The target is a PqqD family protein from Archaea, or possibly one domain of it.

Target sequence: MELEKLYKKGNVARAEDGSLLLVNDDKVAYSVNEVVIMIWDVCNGISFKELVNVIASSSGEDTAQLKPALEGLINEMVEAKLIEIR

Starting minibinder sequence: NNKKINVNLKINSEEVKELFEAIKKNDKEKIKELVEKFAKSDPVNKLILYFIFYNFKKKFLEEGEYEIAEEVEKIILELIEEIIEERQKQQ

Structure prediction before any mutation:
């Protein structure tokens, strides 16, 4: 995964109650928080390695702790068809 | 499937320190200047700003600076709304 490139899929919407949604191309909606939107939005050819480095440098979080958490999130978003790995 | 990522953030760069001090002083013109300068050159910079502001909010809450933390939250929400508006225009 480290050198693979990440591409966002679907769109962002607000539900009637104001909550944030990502909606995949199959029209399945996932309730998400702000940080997921921010991560999804930058996936326009960024590699996983680049994404980890950006978050670690801006958050101060150690890459060894961040990397498995972010990998888990990305895998879940791929399963939800919200991110494509190329 | 609601997924969340939680990070504990410490910010140490000189530009980040300048932004932090501007926020403490409620210098809205300086904050706007720094945010626009940083965000306009690269879409990734919005993600960077999000984490910087998230860290500032946590730090201000820990210090009991609740009014300042609320102002930081408003800035974070503006970043999110910009993303939503931009994506809806592209639909």
């Amino acid at each position: 995964m480290e050198l693979e490139k990440l591409y966002k899929k679907g769109n962002v919407a607000r539900a009637e109650d104001g909550s944030l949604l990502l909606v995949n191309d199959d029209k399945v909606a996932y309730s998400v928080n702000e940080v997921v939107i921010m991560i999804w939005d930058v996936c326009n050819g960024i590699s996983f390695k680049e994404l980890v480095n950006v978050i670690a440098s801006s958050s101060g979080e150690d890459t060894a702790q961040l990397k498995p958490a972010l990998e888990g999130l990305i895998n879940e978003m791929v399963e939800a068809k919200l991110i494509e790995i190329r | 499937n609601n997924k969340k990522i939680n990070v504990n953030l410490k910010i140490n760069s000189e530009e980040v320190k300048e932004l932090f001090e501007a926020i403490k002083k409620n210098d809205k013109e300086k904050i706007k200047e720094l945010v626009e300068k940083f965000a306009k050159s690269d879409p990734v910079n919005k993600l960077i700003l999000y984490f910087i502001f998230y860290n500032f909010k946590k730090k201000f809450l820990e210090e009991g600076e609740y009014e300042i933390a609320e102002e930081v939250e408003k800035i974070i929400l503006e970043l999110i709304e910009e993303i939503i508006e931009e994506r809806q225009k592209q639909q």

All the structures and binding effects described here come from computation, not from measurement.

The likely effect of arginine in place of the binder's Lys4 is that binding gets neither stronger nor weaker. This loop position makes no lasting contact with the target as either residue, and the swap keeps its positive charge. The binder shifts, bringing its Val7 against the target's Val54 and taking its Gln91 off the target's Asn11. The starting design remains the parent sequence, the best so far and the base for the next mutant.

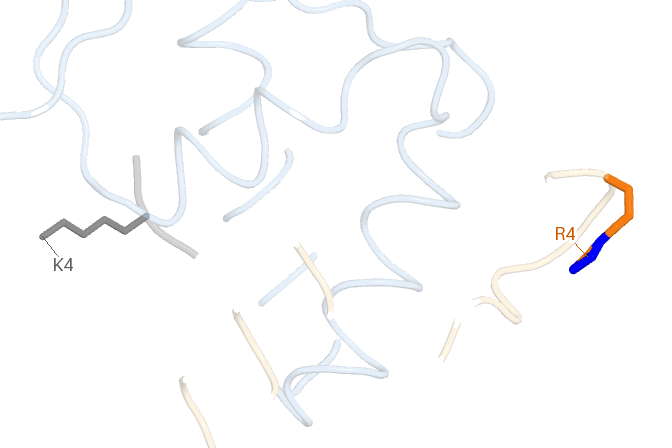
Arginine in place of the binder's Lys4, with no target residue near enough to draw; in the close-ups, old side chains are gray, new ones orange and target residues blue. In every panel, a dashed line is a polar contact in that particular model; only those that persist from model to model count as bonds in the text.

Scoring leucine in place of the binder's Tyr50, together with arginine in place of Ile84, suggests poorer binding to the target. In the parent sequence, Tyr50 lies against the target's Glu34, Val35 and Met38, and Ile84 against its Val12 and Arg14. The mutant cannot be placed reliably, so its contacts are unknown. Losing a broad ring or putting a positive charge near the target's Arg14 could each be costly. Neither swap is kept.

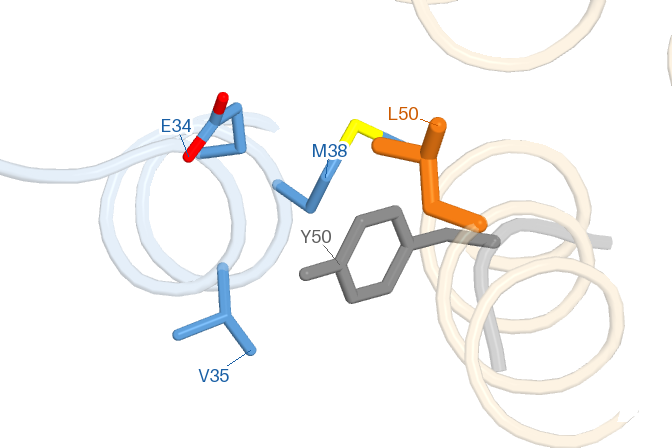
Leucine in place of the binder's Tyr50, overlaid on the earlier pose beside the target's Glu34, Val35 and Met38.

The mutant with glutamine in place of the binder's Glu73 and glutamate in place of Arg87 behaves in the model as an improved binder. Both positions, on the fourth helix, previously faced a like charge: Glu73 sat near the target's Glu34, and Arg87 near its Lys8. Now Gln73 hydrogen-bonds to Glu34, while Glu87 forms a salt bridge with Lys8 and still rests on the target's Val12 and Trp40.

Turning two repulsions into attractions plausibly explains the gain, although Glu87 is now near the target's negative Asp41, the pose shifts, and neither swap is tested alone. This mutant becomes the parent sequence.

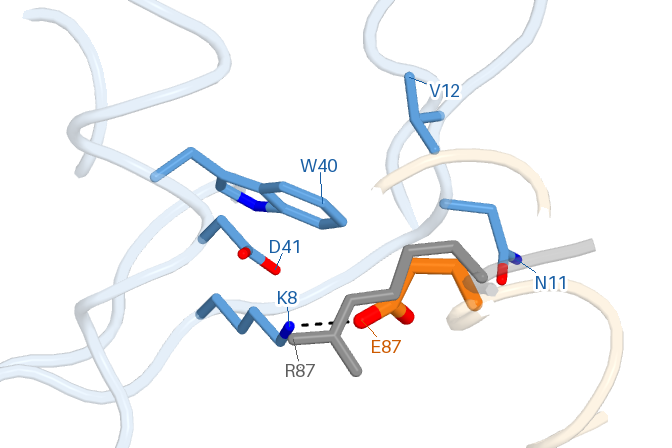
Glutamate in place of the binder's Arg87, with the target's Lys8, Asn11, Val12, Trp40 and Asp41.

With phenylalanine in place of the binder's Leu77 and leucine in place of Ile83, predicted binding is much worse. Leu77 had leaned on the target's Glu34, and Ile83 on its Ile37, Met38 and Asp41. No dependable pose emerges for the mutant. Both swaps preserve hydrophobic character, so size or shape may be the problem, at either position or both. The parent sequence stands.

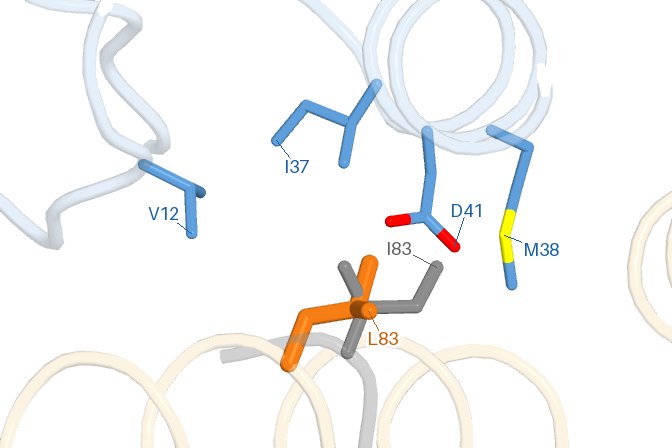
Leucine in place of the binder's Ile83, with the target's Val12, Ile37, Met38 and Asp41.

The likely effect of phenylalanine in place of the binder's Ile80 is that binding gets far weaker. Ile80, on the fourth helix, nestles among the target's Leu20, Glu34, Ile37 and Met38, and the mutant has no trustworthy pose. Here a single swap accounts for the loss. A reasonable inference is that isoleucine already fills the space, leaving no room for a rigid aromatic ring. Ile80 stays.

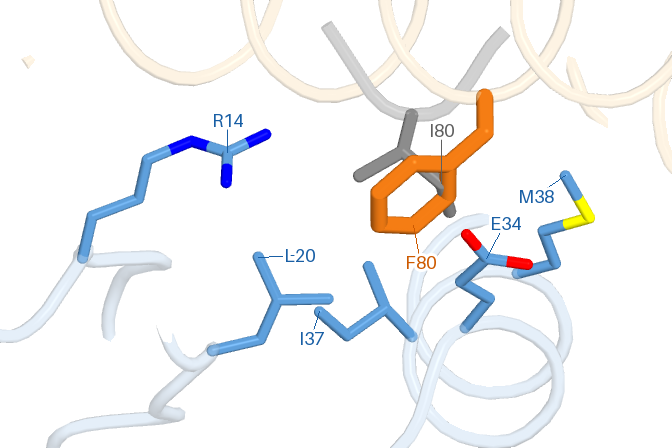
Phenylalanine in place of the binder's Ile80, among the target's Arg14, Leu20, Glu34, Ile37 and Met38.

Scoring serine in place of the binder's Lys4, along with valine in place of Ile84, suggests unchanged binding. Position 4 again has no persistent partner on the target. Valine is one carbon smaller than isoleucine but similarly branched, and it keeps the contact with the target's Val12, which appears to be enough. The parent sequence is retained.

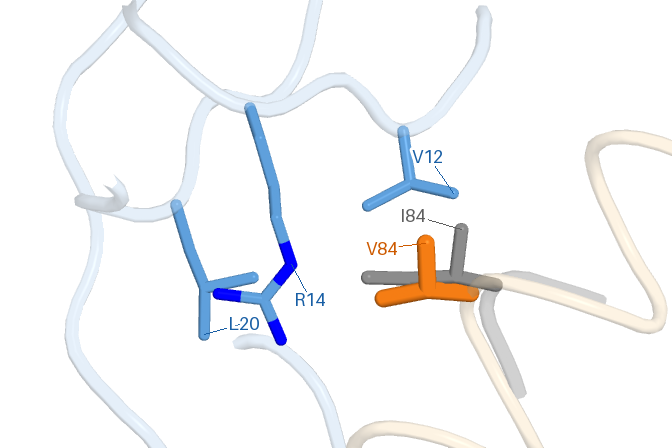
Valine in place of the binder's Ile84, near the target's Val12, Arg14 and Leu20.

The mutant carrying asparagine in place of the binder's Ile48 and tryptophan in place of Phe51 behaves as a compromised binder in the prediction. Both sit on the third helix. Ile48 touched the target's Val54 and Ser58, whereas the polar asparagine reaches only Ser58. Tryptophan keeps all of phenylalanine's partners on the target: Val35, Ile55, Ser58 and Ser59. The lost hydrophobic contact is the visible suspect, but the larger ring may also fit less well. Both swaps are dropped.

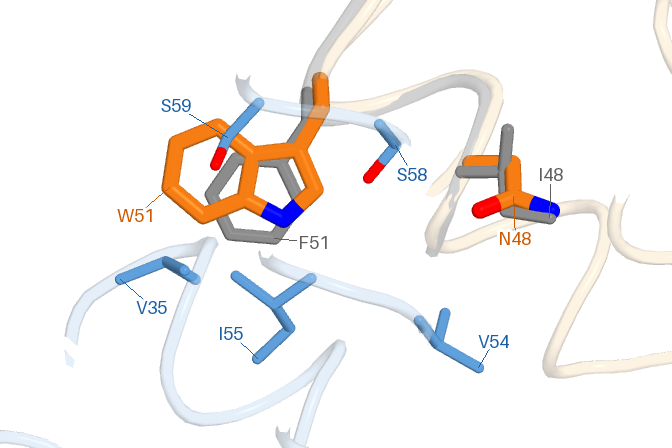
Asparagine in place of the binder's Ile48 and tryptophan in place of Phe51, with the target's Val35, Val54, Ile55, Ser58 and Ser59.

With phenylalanine in place of the binder's Leu47 and arginine in place of Ile76, computed binding is far worse. Leu47 had fitted against a hydrophobic patch formed by the target's Met38, Val42 and Val54, while Ile76 touched its Glu34. Arginine might seem a natural partner for that glutamate, but the mutant's placement is too uncertain to show any pairing. Crowding at position 47 is one possible cause, and the parent sequence is unchanged.

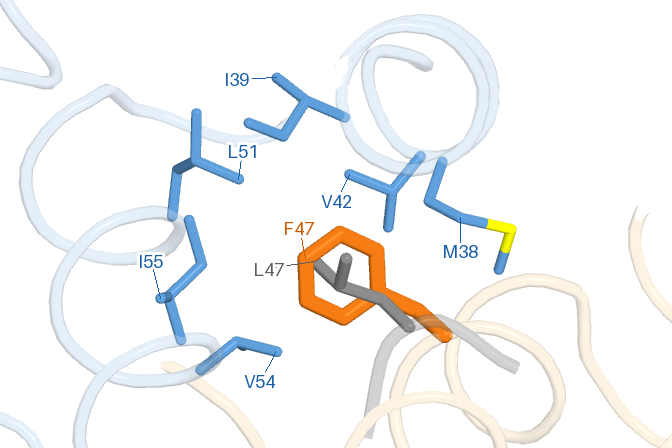
Phenylalanine in place of the binder's Leu47, with the target's Met38, Ile39, Val42, Leu51, Val54 and Ile55.

The likely effect of tyrosine in place of the binder's Phe51, combined with arginine in place of Leu77, is that binding stays about the same. Tyrosine loses the target's Val35 but still covers its Ile55, Ser58 and Ser59. Arg77 only grazes the target's Glu34, where leucine had packed, and forms no salt bridge. Opposite charges in the same neighborhood do not necessarily pair. Neither swap is carried forward.

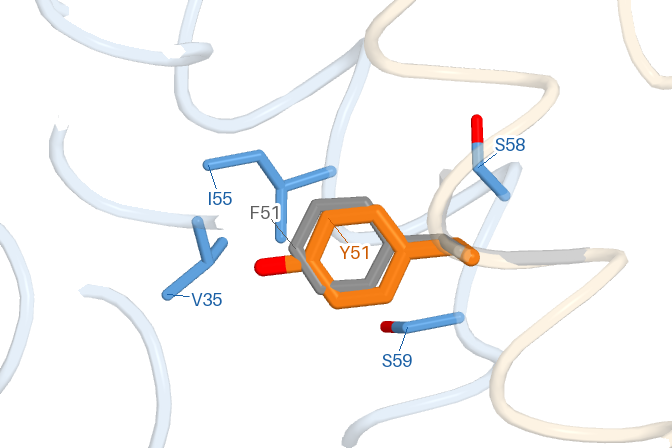
Tyrosine in place of the binder's Phe51, with the target's Val35, Ile55, Ser58 and Ser59.

Scoring glutamine in place of the binder's Ile52 and arginine in place of Ile83 suggests much poorer binding. Position 52 just brushes the target's Ser58 before and after. Arg83 gains a salt bridge with the target's Asp41, but gives up isoleucine's contacts with Ile37 and Met38 and brings positive charge close to the target's Lys8. The binder's Glu87 also loses its bridge to Lys8 and its contact with the target's Trp40. The new bridge probably cannot repay these losses, though Gln52 may contribute too. The mutant is set aside.

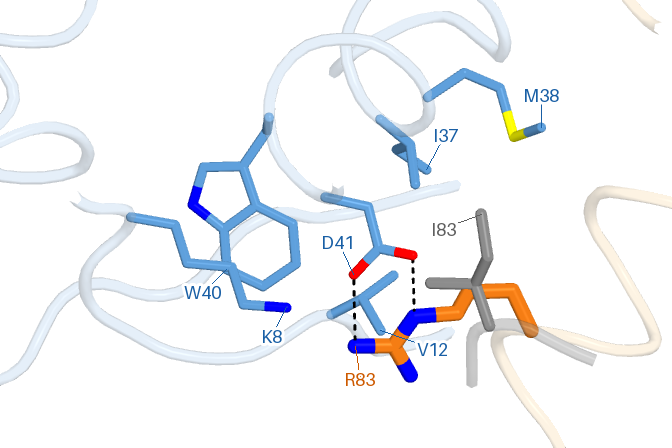
Arginine in place of the binder's Ile83, with the target's Lys8, Val12, Ile37, Met38, Trp40 and Asp41.

The mutant with leucine in place of the binder's Val44 and histidine in place of Tyr50 behaves, by prediction, as a severely compromised binder. Val44 had sat against the target's Val42 and Val54, and Tyr50 against its Val35 and Met38. With no credible pose, the cause stays open: leucine may be too bulky, or histidine too small and polar for that hydrophobic surface. The parent sequence keeps both original residues.

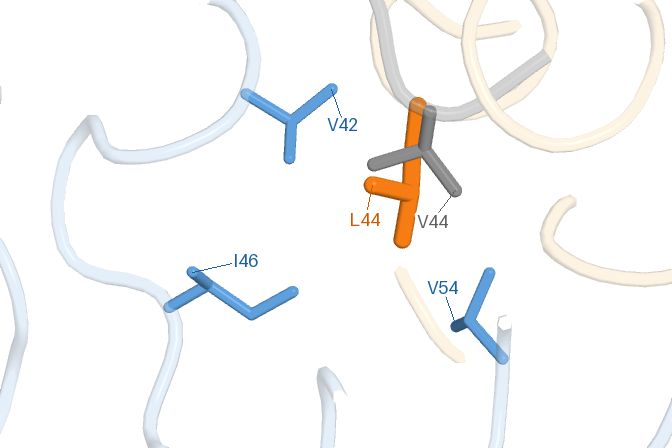
Leucine in place of the binder's Val44, near the target's Val42, Ile46 and Val54.

With valine in place of the binder's Phe51, modelled binding is worse. The short side chain still meets the target's Ser58 and Ser59 but no longer reaches its Val35 and Ile55. The binder's Leu47 picks up Ile55, yet its Ile48 comes off Ser58 and its Asn55 loses a hydrogen bond to the backbone of Ser59. Being hydrophobic seems insufficient here without the reach of a ring, and Phe51 is kept.

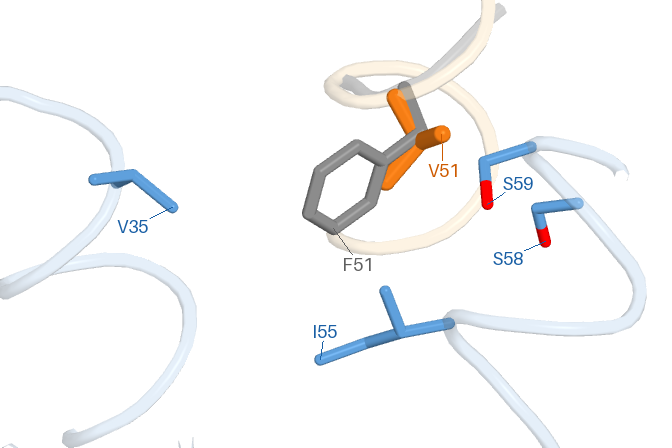
Valine in place of the binder's Phe51, with the target's Val35, Ile55, Ser58 and Ser59.

The likely effect of isoleucine in place of the binder's Pro43, plus tryptophan in place of Glu81, is that binding gets much weaker. Pro43, on the third helix, had rested on the target's Asp41 and Val42, and Glu81 had formed a salt bridge with its Arg14. The mutant does not settle into a convincing pose. Tryptophan cannot supply the charge for that bridge, and removing proline may alter the local backbone, so either could be responsible. Neither is adopted.

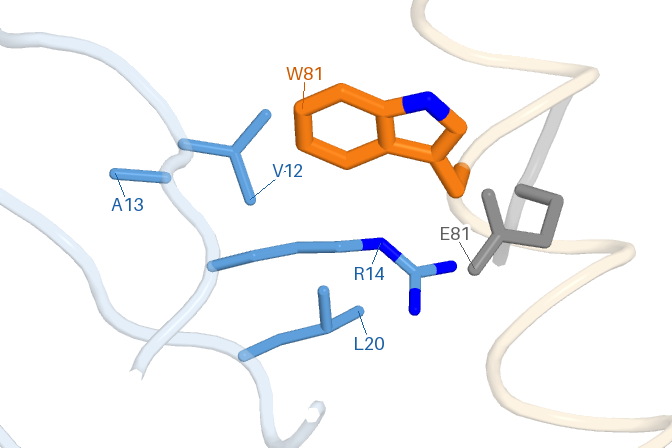
Tryptophan in place of the binder's Glu81, with the target's Val12, Ala13, Arg14 and Leu20.

Scoring lysine in place of both Ile83 and Ile84 of the binder suggests poorer binding, and the binder takes up a different pose. Lys83 loses the packing against the target's Ile37, Met38 and Asp41 and lies near its like-charged Lys8. Lys84 leaves the target's Val12 for Asn11. As in the mutant containing Arg83, positive charge seems a poor substitute for hydrophobic packing on this stretch. The parent sequence carries on.

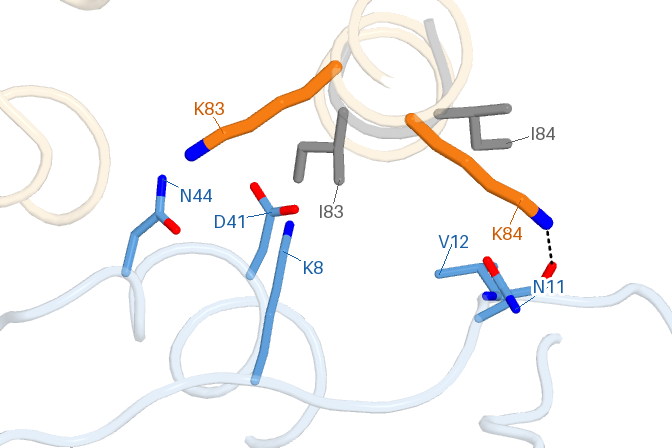
Lysines in place of the binder's Ile83 and Ile84, with the old binder overlaid on the new pose and the target's Lys8, Asn11, Val12, Asp41 and Asn44.

The mutant with threonine in place of the binder's Phe51 behaves computationally as a compromised binder. Threonine hydrogen-bonds to the target's Ser58 but loses the ring's packing on Val35, Ile55, Ser58 and Ser59. The pose shifts, and the binder's Val44 parts from the target's Val42. Since valine also falls short while the tyrosine mutant holds level, broad coverage probably matters more here than an added hydrogen bond. Phe51 remains.

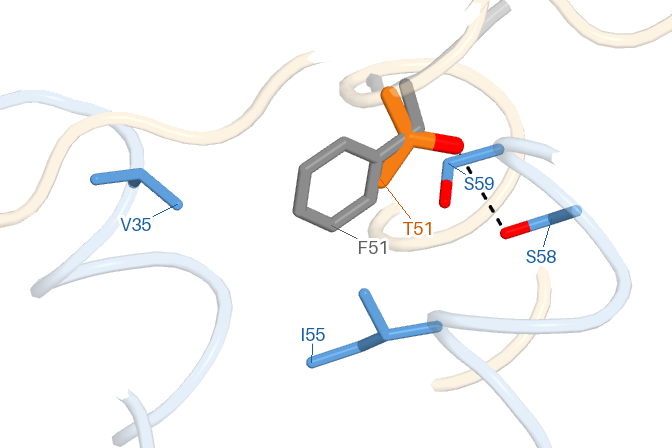
Threonine in place of the binder's Phe51, with the target's Val35, Ile55, Ser58 and Ser59.

With threonine in place of the binder's Val44, predicted binding is essentially unaffected. Threonine has nearly valine's shape, but only skims the target's Val42, Ile46 and Val54, where valine had packed on Val42 and Val54. The binder's Leu47 gains contacts with the target's Ile39 and Ile55, while its Pro43 and Leu77 lose theirs. These changes may roughly cancel, and the swap is not kept.

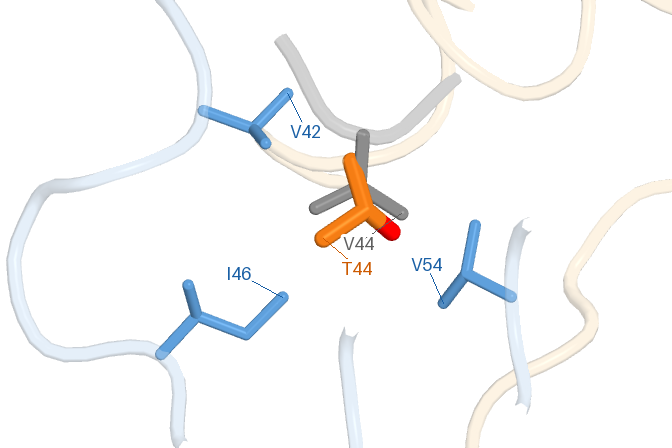
Threonine in place of the binder's Val44, near the target's Val42, Ile46 and Val54.

The likely effect of glutamine in place of the binder's Ile5 is that binding gets stronger. In the parent sequence this loop residue touches the target's Ile46 and Glu50, whereas glutamine has no consistent contact with the target. A polar side chain is generally comfortable in water, but the contacts do not explain the gain. This mutant becomes the parent sequence.

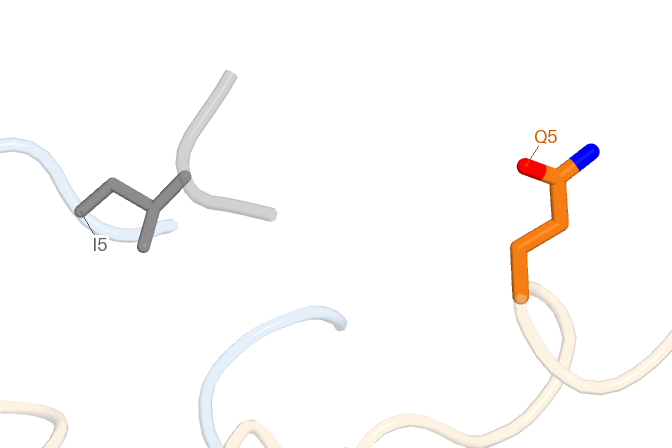
Glutamine in place of the binder's Ile5, with the old binder overlaid on the new pose and no target residue close enough to draw.

Scoring arginine in place of the binder's Lys46, together with methionine in place of Leu77, suggests better binding. Lys46, on the third helix, had hardly reached the target's Met38, while arginine forms a salt bridge with its Asp41. Methionine keeps leucine's contact with the target's Glu34 and extends to Leu20, perhaps helped by its flexible, unbranched chain. Unlike Arg83, Arg46 reaches Asp41 with no firm packing to give up. Either swap or both could supply the gain, and both enter the parent sequence.

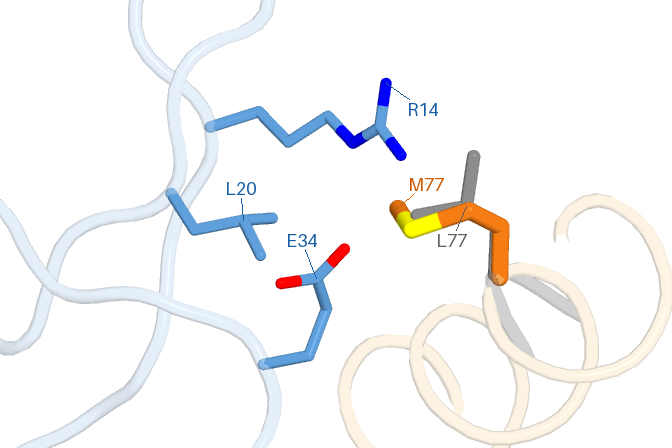
Methionine in place of the binder's Leu77, with the target's Arg14, Leu20 and Glu34.

The mutant with phenylalanine in place of the binder's Tyr50 behaves in the model as a binder equivalent to the parent sequence. The ring still lies on the target's Val35 and Met38 and now also touches Glu34, while the binder's Arg46 gains contact with Met38. Tyrosine's hydroxyl appears dispensable, but removing it brings no clear advantage, so Tyr50 stays.

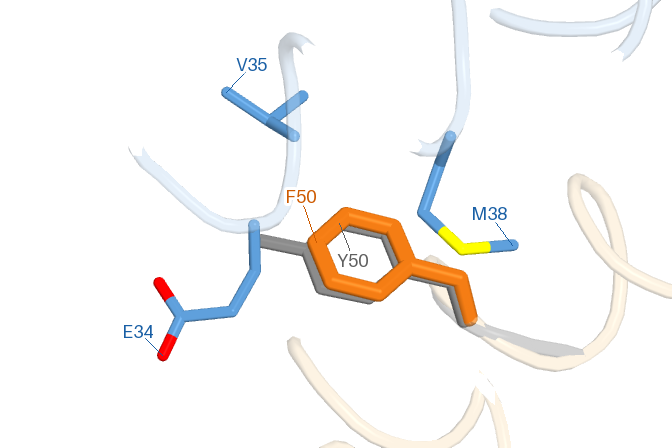
Phenylalanine in place of the binder's Tyr50, with the target's Glu34, Val35 and Met38.

The best design overall has glutamine in place of Ile5, arginine in place of Lys46, glutamine in place of Glu73, methionine in place of Leu77 and glutamate in place of Arg87. It is predicted to bind far better than the starting design, and its interface is modelled with confidence.

Final sequence: NNKKQNVNLKINSEEVKELFEAIKKNDKEKIKELVEKFAKSDPVNRLILYFIFYNFKKKFLEEGEYEIAEEVQKIIMELIEEIIEEEQKQQ

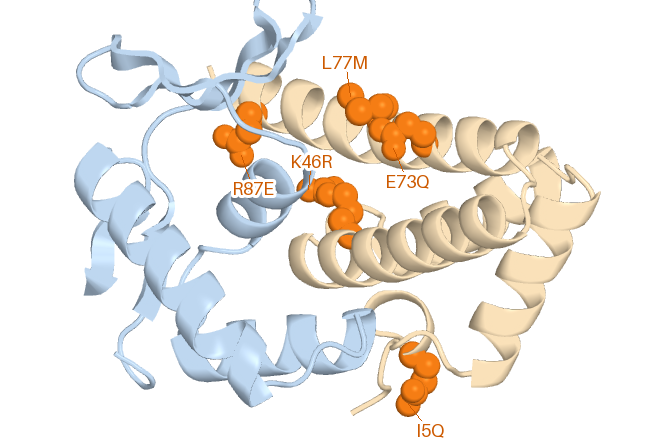
The whole final complex, with the target pale blue, the binder pale orange and the side chains that differ from the start as orange spheres.

For this target, the predictions favor close-fitting hydrophobic side chains on the binder's third and fourth helices. On the third, Val44, Leu47 and Ile48 cover the target's Met38, Val42 and Val54. Position 50 suits tyrosine or phenylalanine against the target's Val35 and Met38, and position 51 a ring of similar size reaching its Ile55, Ser58 and Ser59. On the fourth, Ile80 and Ile83 meet the target's Ile37 and Met38, Met77 reaches its Leu20, and isoleucine or valine at 84 covers its Val12.

Around this core, the predictions favor polar partners matched to the target: arginine at binder position 46 for Asp41, glutamine at 73 for Glu34, and glutamates at 81 and 87 for Arg14 and Lys8, with Asn55 bonding to the backbone of Ser59. In the binder's loop, position 4 is tolerant and position 5 does better as glutamine. The clearest things to avoid are phenylalanine at 80 and small side chains at 51. Paired swaps also argue, less directly, against extra bulk at 44 or 47, positive charge at 83 or 84, and trading hydrophobic packing for a lone salt bridge.